The target is a nitrogen fixation-related protein from Methanococcus.

Target sequence: MESLKVAIASTDGVNVNMHFGAATHFLIFEIKDNVAEFLEFRENPTKHIKDHTDRWNYALELLKDCGAIFCSRMGDHPKSVLEGKGMKVVMTENTLKDALKEFLTA

Starting antibody Fv, numbered sequentially along each chain: VH: QVQLVQSGAEVKKPGASVKVSCKAFGYNFILSFIHWVRQAPGQGLEWVGWIGPLLDITNYAQKFQGRVTMTRDTSISTAYMELSRLRSDDTAVYYCARLNGRYRSLDIWGQGTMVTVSS VL: DIQMTQSPSSVSASVGDRVTIACRASESSDDPLNWYQQRPGKAPQLLIYAVDKLESGVPSRFSGSGSGTDFTLTINSLQPEDFATYYCQQRYDYRITFGGGTKLEIK

This is the structural model for those sequences.
Amino acid sequence: MESLKVAIASTDGVNVNMHFGAATHFLIFEIKDNVAEFLEFRENPTKHIKDHTDRWNYALELLKDCGAIFCSRMGDHPKSVLEGKGMKVVMTENTLKDALKEFLTA
Amino acid sequence: QVQLVQSGAEVKKPGASVKVSCKAFGYNFILSFIHWVRQAPGQGLEWVGWIGPLLDITNYAQKFQGRVTMTRDTSISTAYMELSRLRSDDTAVYYCARLNGRYRSLDIWGQGTMVTVSS
Amino acid sequence: DIQMTQSPSSVSASVGDRVTIACRASESSDDPLNWYQQRPGKAPQLLIYAVDKLESGVPSRFSGSGSGTDFTLTINSLQPEDFATYYCQQRYDYRITFGGGTKLEIK
């Protein structure tokens, strides 16, 4: 049985509403058999990391077990790196529900 | 404080339906599974089913297929279980419970709703 | 679905006794085994999660152990408030199974 972890940049649990680089946490879901299960918040301590490159490198390591990231926006360089590692990047401002539904039917 | 509060006791005749509500407080209701578990008098716990987060997917125990419907209204943080074509052996306390997705445990339980089916 | 066999179905014990409750699954699951306590007339409460981790507020006289298909709940130095029914539970393929329960009665 194949499962996929997805990371969602959301402050309210309803909308995908955070820029990748500004997100202070990610909601982690496990997707299996079209069932979405919320696992945890992952804290992203961006305020304790001054260097821009170190910030998104930390986020890459934080999310290395995820196969997809949902955020409202992402810079071109982080996006290229993540996609090069096989992660799907979904930039959207939809609700979590609509974004996941679209992702699962694509 | 995290809690689940259920609707009051129901007395029903065979063949009727019952709808039990479960209102969540103190956590993000939309993100978590709500499970329903029943307990007949003097008996053990029996899993009825769940309604999942976000996509409103449901999964029911085989014995309840075709008789149970689970829904939710996220605007009022409330889950519902409706059981139809009631019979006397449906007499039980019905609990709702939140699934903790990290540990796959039912970590918060409602107080229970007694449903009595008698002629 | 998996079957959960819980033994004994009941036990009569005295305050201060050590009690051991067994739970066996018909198949191994990737999801961890959990234990619940249900006092008479009350809803069940999570007691132990992830096989051996105590829920907040649970006294250290409770412990869990096991792996694979065989699990144990132990109560050391039984107290009056421990007289309750205990259930093991596991999830397999998103579906939940409870053990049949163990009723712990005061002698």

All structures and binding effects described here are inferred by computation, and none has been measured.

Trial 1 combines heavy-chain Ile57His and Arg104Asn, and the predicted effect is negative. In the starting design, Ile57 in CDR-H2 only grazes target Asn34 and Val35, while Arg104 in CDR-H3 forms salt bridges with target Glu30 and Glu37. The variant cannot be placed reliably on the target. Losing a positive charge beside these glutamates is a plausible cause, although the mutations are not tested separately. The starting sequence remains the working design.

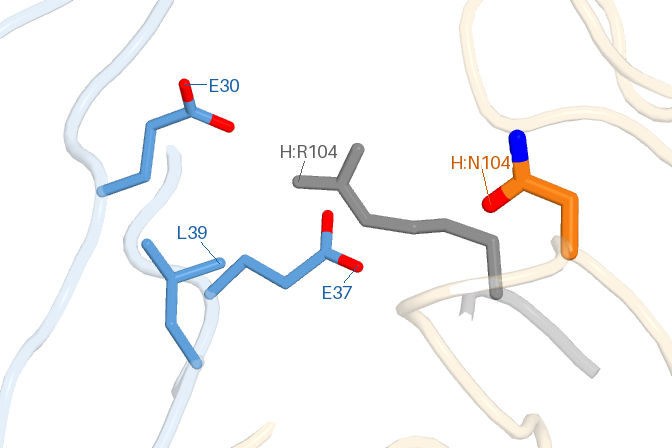
Heavy-chain Arg104Asn near target Glu30, Glu37 and Leu39, with the old side chain in gray, the new one in orange and target residues in blue. These views use one predicted model apiece and draw its polar contacts as dashes; the text counts only contacts that most of the models share.

In trial 2, heavy-chain Arg104Glu sends computed binding sharply down. A carboxylate replaces the group that pairs with target Glu30 and Glu37, and no dependable bound structure emerges. Repulsion from this acidic patch is the likely reason, and Arg104 is kept.

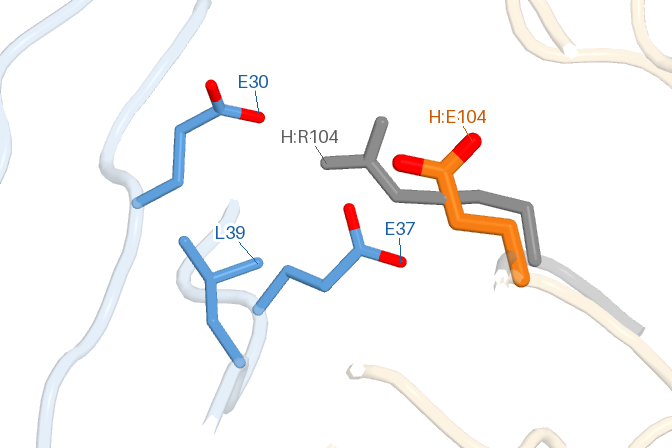
Heavy-chain Arg104Glu laid onto the earlier design's pose, with target Glu30, Glu37 and Leu39.

Trial 3, light-chain Tyr94Glu, is predicted to be very damaging. The CDR-L3 tyrosine rests against target Val35, a nonpolar strand residue, whereas the glutamate variant has no well-defined placement. A charged side chain is probably a poor substitute for an aromatic ring as cover for valine. The mutation is dropped.

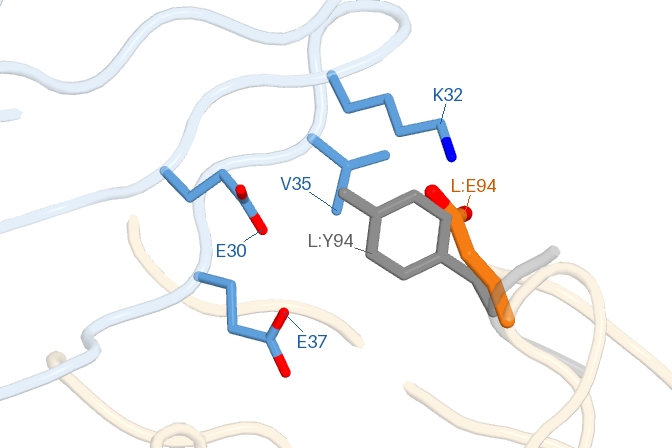
Light-chain Tyr94Glu with target Glu30, Lys32, Val35 and Glu37.

Trial 4 introduces heavy-chain Leu99Trp, which scores above the working design. Leucine at this CDR-H3 position hardly reaches target Glu37, but tryptophan, which is larger and carries a ring NH, hydrogen-bonds to it. Heavy-chain Arg104 meanwhile loses its salt bridges to target Glu30 and Glu37, so the tryptophan appears to more than repay that loss. Trp99 enters the working design.

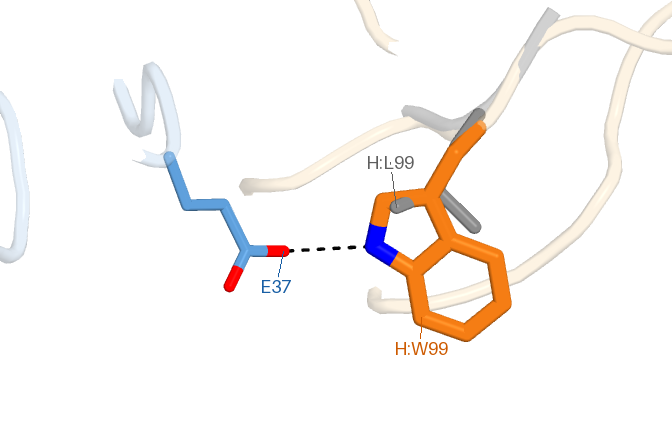
Heavy-chain Leu99Trp beside target Glu37.

Trial 5 makes light-chain Arg91Lys, and the predicted effect is strongly negative. Arg91 in CDR-L3 forms a salt bridge with target Glu37. Lysine preserves the charge, yet the binding geometry becomes uncertain. This suggests that arginine's reach, or the way its flat guanidinium group hydrogen-bonds to a carboxylate, matters here. Arg91 stays.

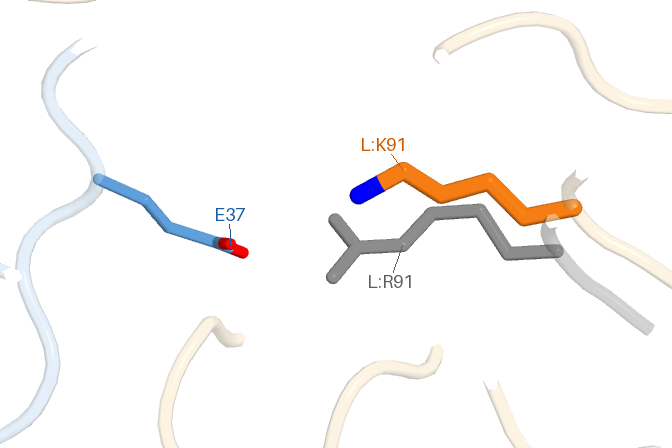
Light-chain Arg91Lys beside target Glu37.

Trial 6 pairs heavy-chain Pro53Glu with Arg102Lys, and computed binding goes up by a large margin. Pro53 in CDR-H2 has only marginal contact with target Ala36, and Glu53 finds no consistent partner in this model. In CDR-H3, Lys102 retains the arginine's salt bridge to target Glu40, lies against that residue and adds a backbone-to-backbone hydrogen bond with target Leu39. Heavy-chain Trp99 also settles against target Glu37. A closer fit of CDR-H3 along the strand could explain the gain, but neither mutation can be credited alone. Both are carried forward.

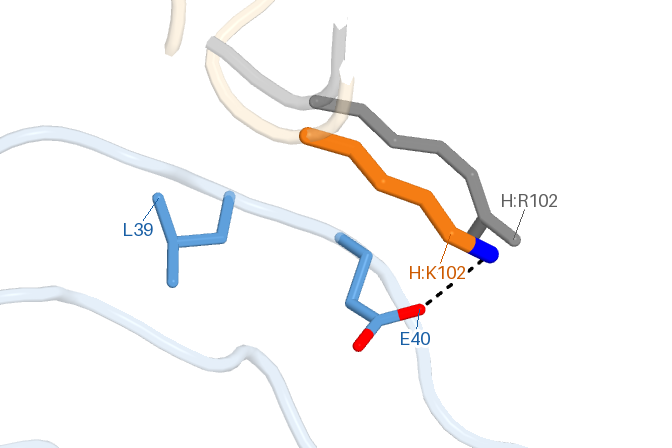
Heavy-chain Arg102Lys with target Leu39 and Glu40.

In trial 7, heavy-chain Ser32Ile and light-chain Arg91Glu together score far below the working design. Ser32 in CDR-H1 merely brushes target Phe38, while Arg91 pairs with target Glu37, and the variant yields no trustworthy complex. Turning a salt bridge into an encounter between negative charges is the more obvious suspect, though the isoleucine may contribute. Neither mutation is kept.

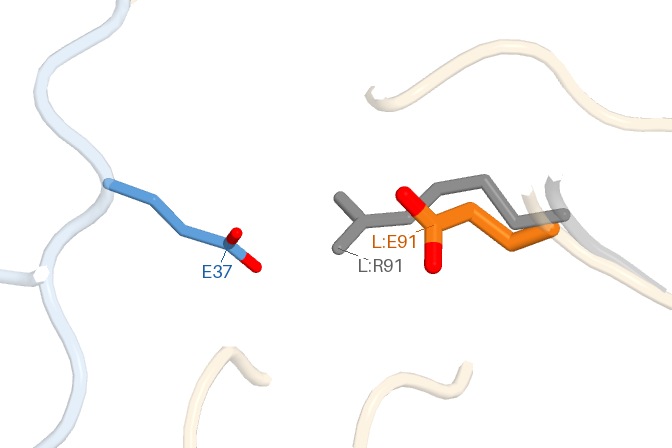
Light-chain Arg91Glu laid onto the earlier design's pose, with target Glu37.

Trial 8, heavy-chain Asn28Ile, is predicted to be tolerated, with essentially no change. Asn28 in CDR-H1 skims the target loop at Asp12 and Gly13. Isoleucine instead leans on target Phe41, and heavy-chain Leu31 picks up contact with target Phe29. The contacts do not explain why this added packing brings no benefit. The working design retains Asn28.

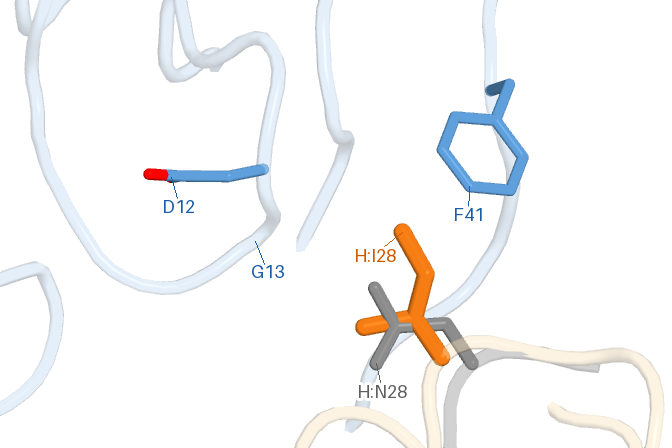
Heavy-chain Asn28Ile with target Asp12, Gly13 and Phe41.

Trial 9 combines heavy-chain Leu55Asn and Asp56Arg, and computed binding goes down steeply. In the working design's CDR-H2, Leu55 sits against target Ala36 and Lys101, and Asp56 forms a salt bridge with target Lys97. Neither replacement holds a lasting contact, the antibody shifts, and heavy-chain Trp99 loses its packing against target Glu37. Removing a hydrophobic side chain and presenting a positive charge to a lysine-bearing helix could each be responsible. The pair is discarded.

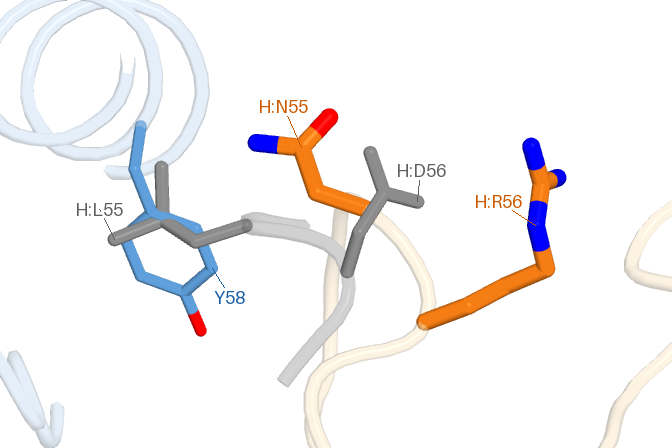
Heavy-chain Leu55Asn and Asp56Arg, with the old binder laid onto the new pose and target Tyr58 drawn.

Trial 10 tests heavy-chain Leu31Val, with a strongly negative predicted effect. This CDR-H1 leucine nestles among target Leu27, Phe38 and Phe41, and with valine the antibody has no clear position on the target. Valine is also hydrophobic, but it is shorter and branches closer to the backbone, so it probably cannot fill the same space. Leu31 is retained.

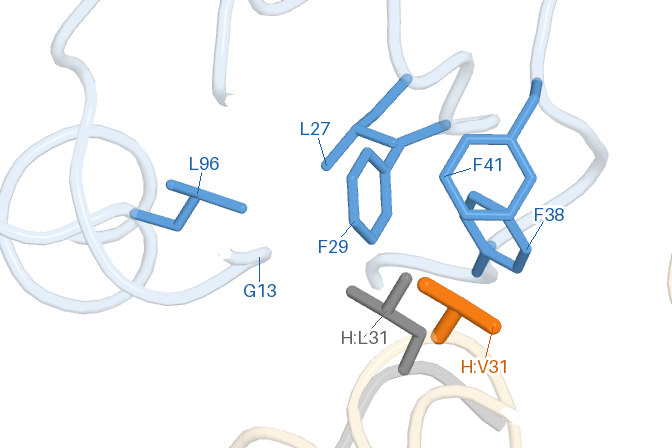
Heavy-chain Leu31Val laid onto the earlier design's pose, with target Gly13, Leu27, Phe29, Phe38, Phe41 and Leu96.

In trial 11, heavy-chain Arg104Lys leaves computed binding about level. Arg104 has no persistent target contact in the current working design. Lysine forms salt bridges with target Glu30 and Glu37, and heavy-chain Ile30 gains packing against target Gly13. Such bridges may add little because charged groups must give up water to form them. The mutation is not adopted.

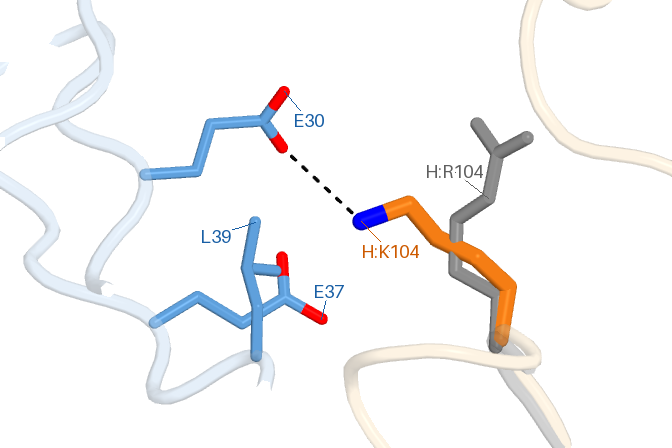
Heavy-chain Arg104Lys with target Glu30, Glu37 and Leu39.

Trial 12, heavy-chain Ile30Thr, scores far below the working design. Ile30 in CDR-H1 touches target Gly13 and Val14 only lightly. Threonine keeps no regular contact, and the antibody adopts a different pose. So faint an original contact does not account for so large a loss; the isoleucine may also help to shape its own loop. It stays in place.

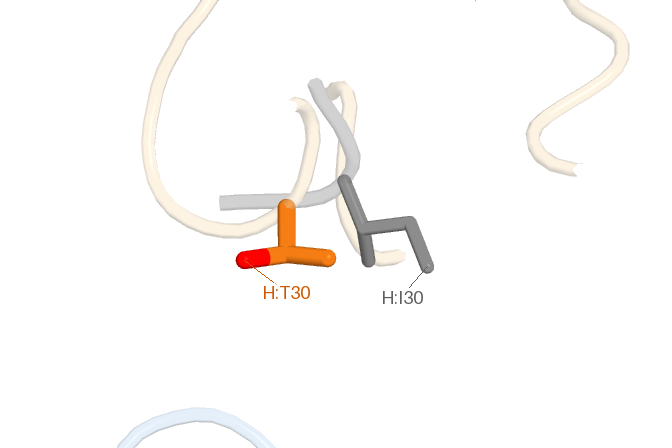
Heavy-chain Ile30Thr, with the old binder laid onto the new pose and no target residue near enough to draw.

Trial 13 brings together heavy-chain Leu54Thr and Arg104Gly, a combination predicted to be highly damaging. Leu54 in CDR-H2 fits against target Phe29, Leu96 and Lys97, where a strand meets a helix, while Arg104 has no stable partner. The variant's bound arrangement is unresolved. A smaller, more polar threonine would plausibly cover that patch poorly, though glycine could also loosen CDR-H3. Both mutations are set aside.

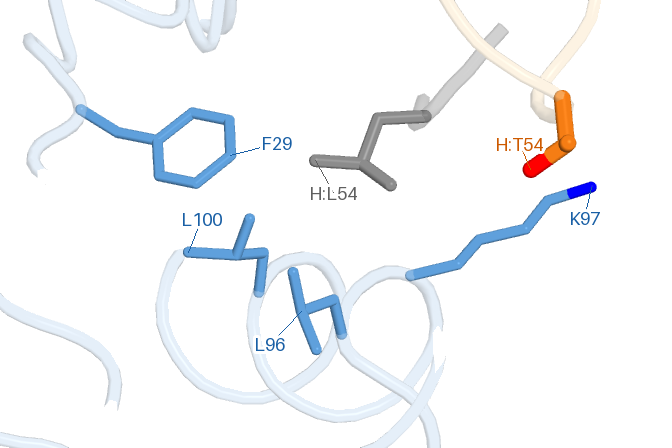
Heavy-chain Leu54Thr laid onto the earlier design's pose, with target Phe29, Leu96, Lys97 and Leu100.

With heavy-chain Leu54Gln and Lys102Val in trial 14, computed binding goes far down. No reliable complex is obtained, so the explanation rests on the old contacts. Glutamine would bring a polar amide to target Phe29 and Leu96. Valine cannot keep the salt bridge to target Glu40 and might disturb the backbone hydrogen bond to target Leu39. Either change could dominate, and the working design takes neither.

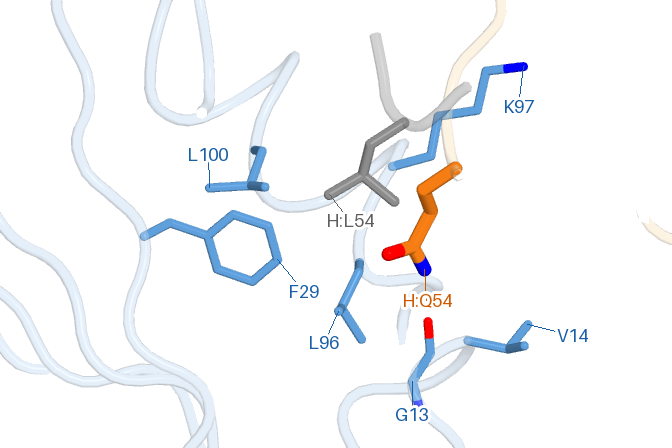
Heavy-chain Leu54Gln laid onto the earlier design's pose, with target Gly13, Val14, Phe29, Leu96, Lys97 and Leu100.

Trial 15, heavy-chain Ser32Tyr, is predicted to be advantageous. Where the small serine scarcely meets target Phe38, tyrosine packs against it. Heavy-chain Ile30 also gains packing with target Val14, while heavy-chain Leu31 gives up its contact with target Leu27. Covering the phenylalanine with another aromatic ring probably outweighs that loss. Tyr32 joins the working design.

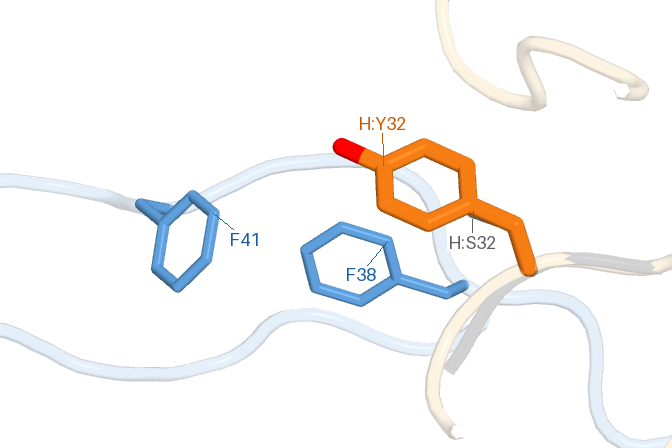
Heavy-chain Ser32Tyr with target Phe38 and Phe41.

Trial 16 introduces light-chain Arg91Thr, which scores below the working design. The salt bridge from Arg91 to target Glu37 disappears, and the short, neutral threonine makes no sustained contact. Heavy-chain Arg104 pairs with that glutamate instead. This may explain why the loss is milder than with lysine at light-chain position 91, although the two variants come from different working designs. Arg91 is kept.

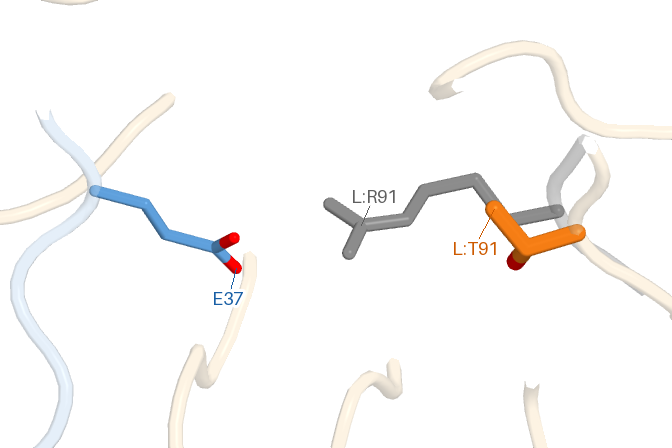
Light-chain Arg91Thr beside target Glu37.

The best design overall is the one from trial 15, which carries heavy-chain Ser32Tyr, Pro53Glu, Leu99Trp and Arg102Lys with an unchanged light chain. Its computed binding is far above that of the starting design, and its interface is modelled with confidence.

Final sequence: VH: QVQLVQSGAEVKKPGASVKVSCKAFGYNFILYFIHWVRQAPGQGLEWVGWIGELLDITNYAQKFQGRVTMTRDTSISTAYMELSRLRSDDTAVYYCARWNGKYRSLDIWGQGTMVTVSS VL: DIQMTQSPSSVSASVGDRVTIACRASESSDDPLNWYQQRPGKAPQLLIYAVDKLESGVPSRFSGSGSGTDFTLTINSLQPEDFATYYCQQRYDYRITFGGGTKLEIK

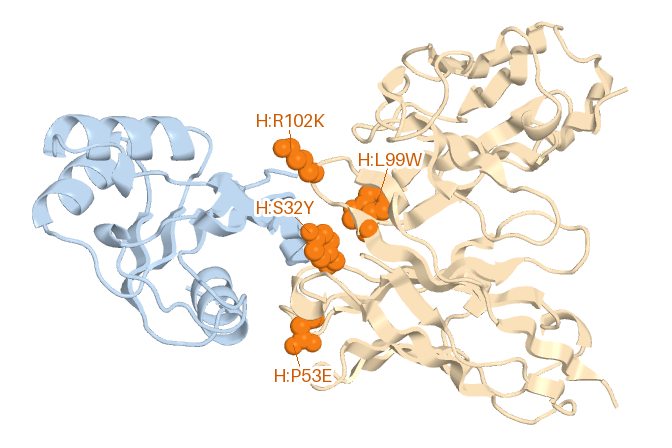
The whole final complex, with the target in pale blue, the binder in pale orange and the side chains that differ from the start as orange spheres.

Against this target, the predictions favor a binder that covers the nonpolar strand residues with large hydrophobic side chains. Heavy-chain Leu31 lies on target Phe38 and Phe41, heavy-chain Tyr32 adds a ring against Phe38, and heavy-chain Leu54 spans target Phe29 and Leu96. Target Val35 is surrounded by heavy-chain Phe33, Trp50 and Leu55 and by light-chain Tyr94, though Phe33 and Trp50 are never varied. Beside target Gly13 and Val14, heavy-chain position 30 fares much better with isoleucine than with threonine.

Around this core, the predictions favor matching charges and hydrogen bonds. Target Glu37 is best served by arginine at light-chain 91 and tryptophan at heavy-chain 99. Heavy-chain Lys102 engages target Glu40 and the backbone of Leu39. The target's helix suits acidic partners: in the final model, heavy-chain Asp56 pairs with target Lys97 and Lys101, and heavy-chain Glu53 with Lys97. The evidence for heavy-chain positions 53 to 56 and 102 comes from contacts and paired mutations, so their individual shares are uncertain.

The predictions argue against placing negative charge near target Glu30 and Glu37, against shortening the hydrophobic side chains or making them polar, and, more tentatively, against adding positive charge near target Lys97. Conservative swaps need care too, since heavy-chain Leu31Val and light-chain Arg91Lys both carry large predicted losses. At those positions the target appears to require a particular length and shape as well as the matching chemistry.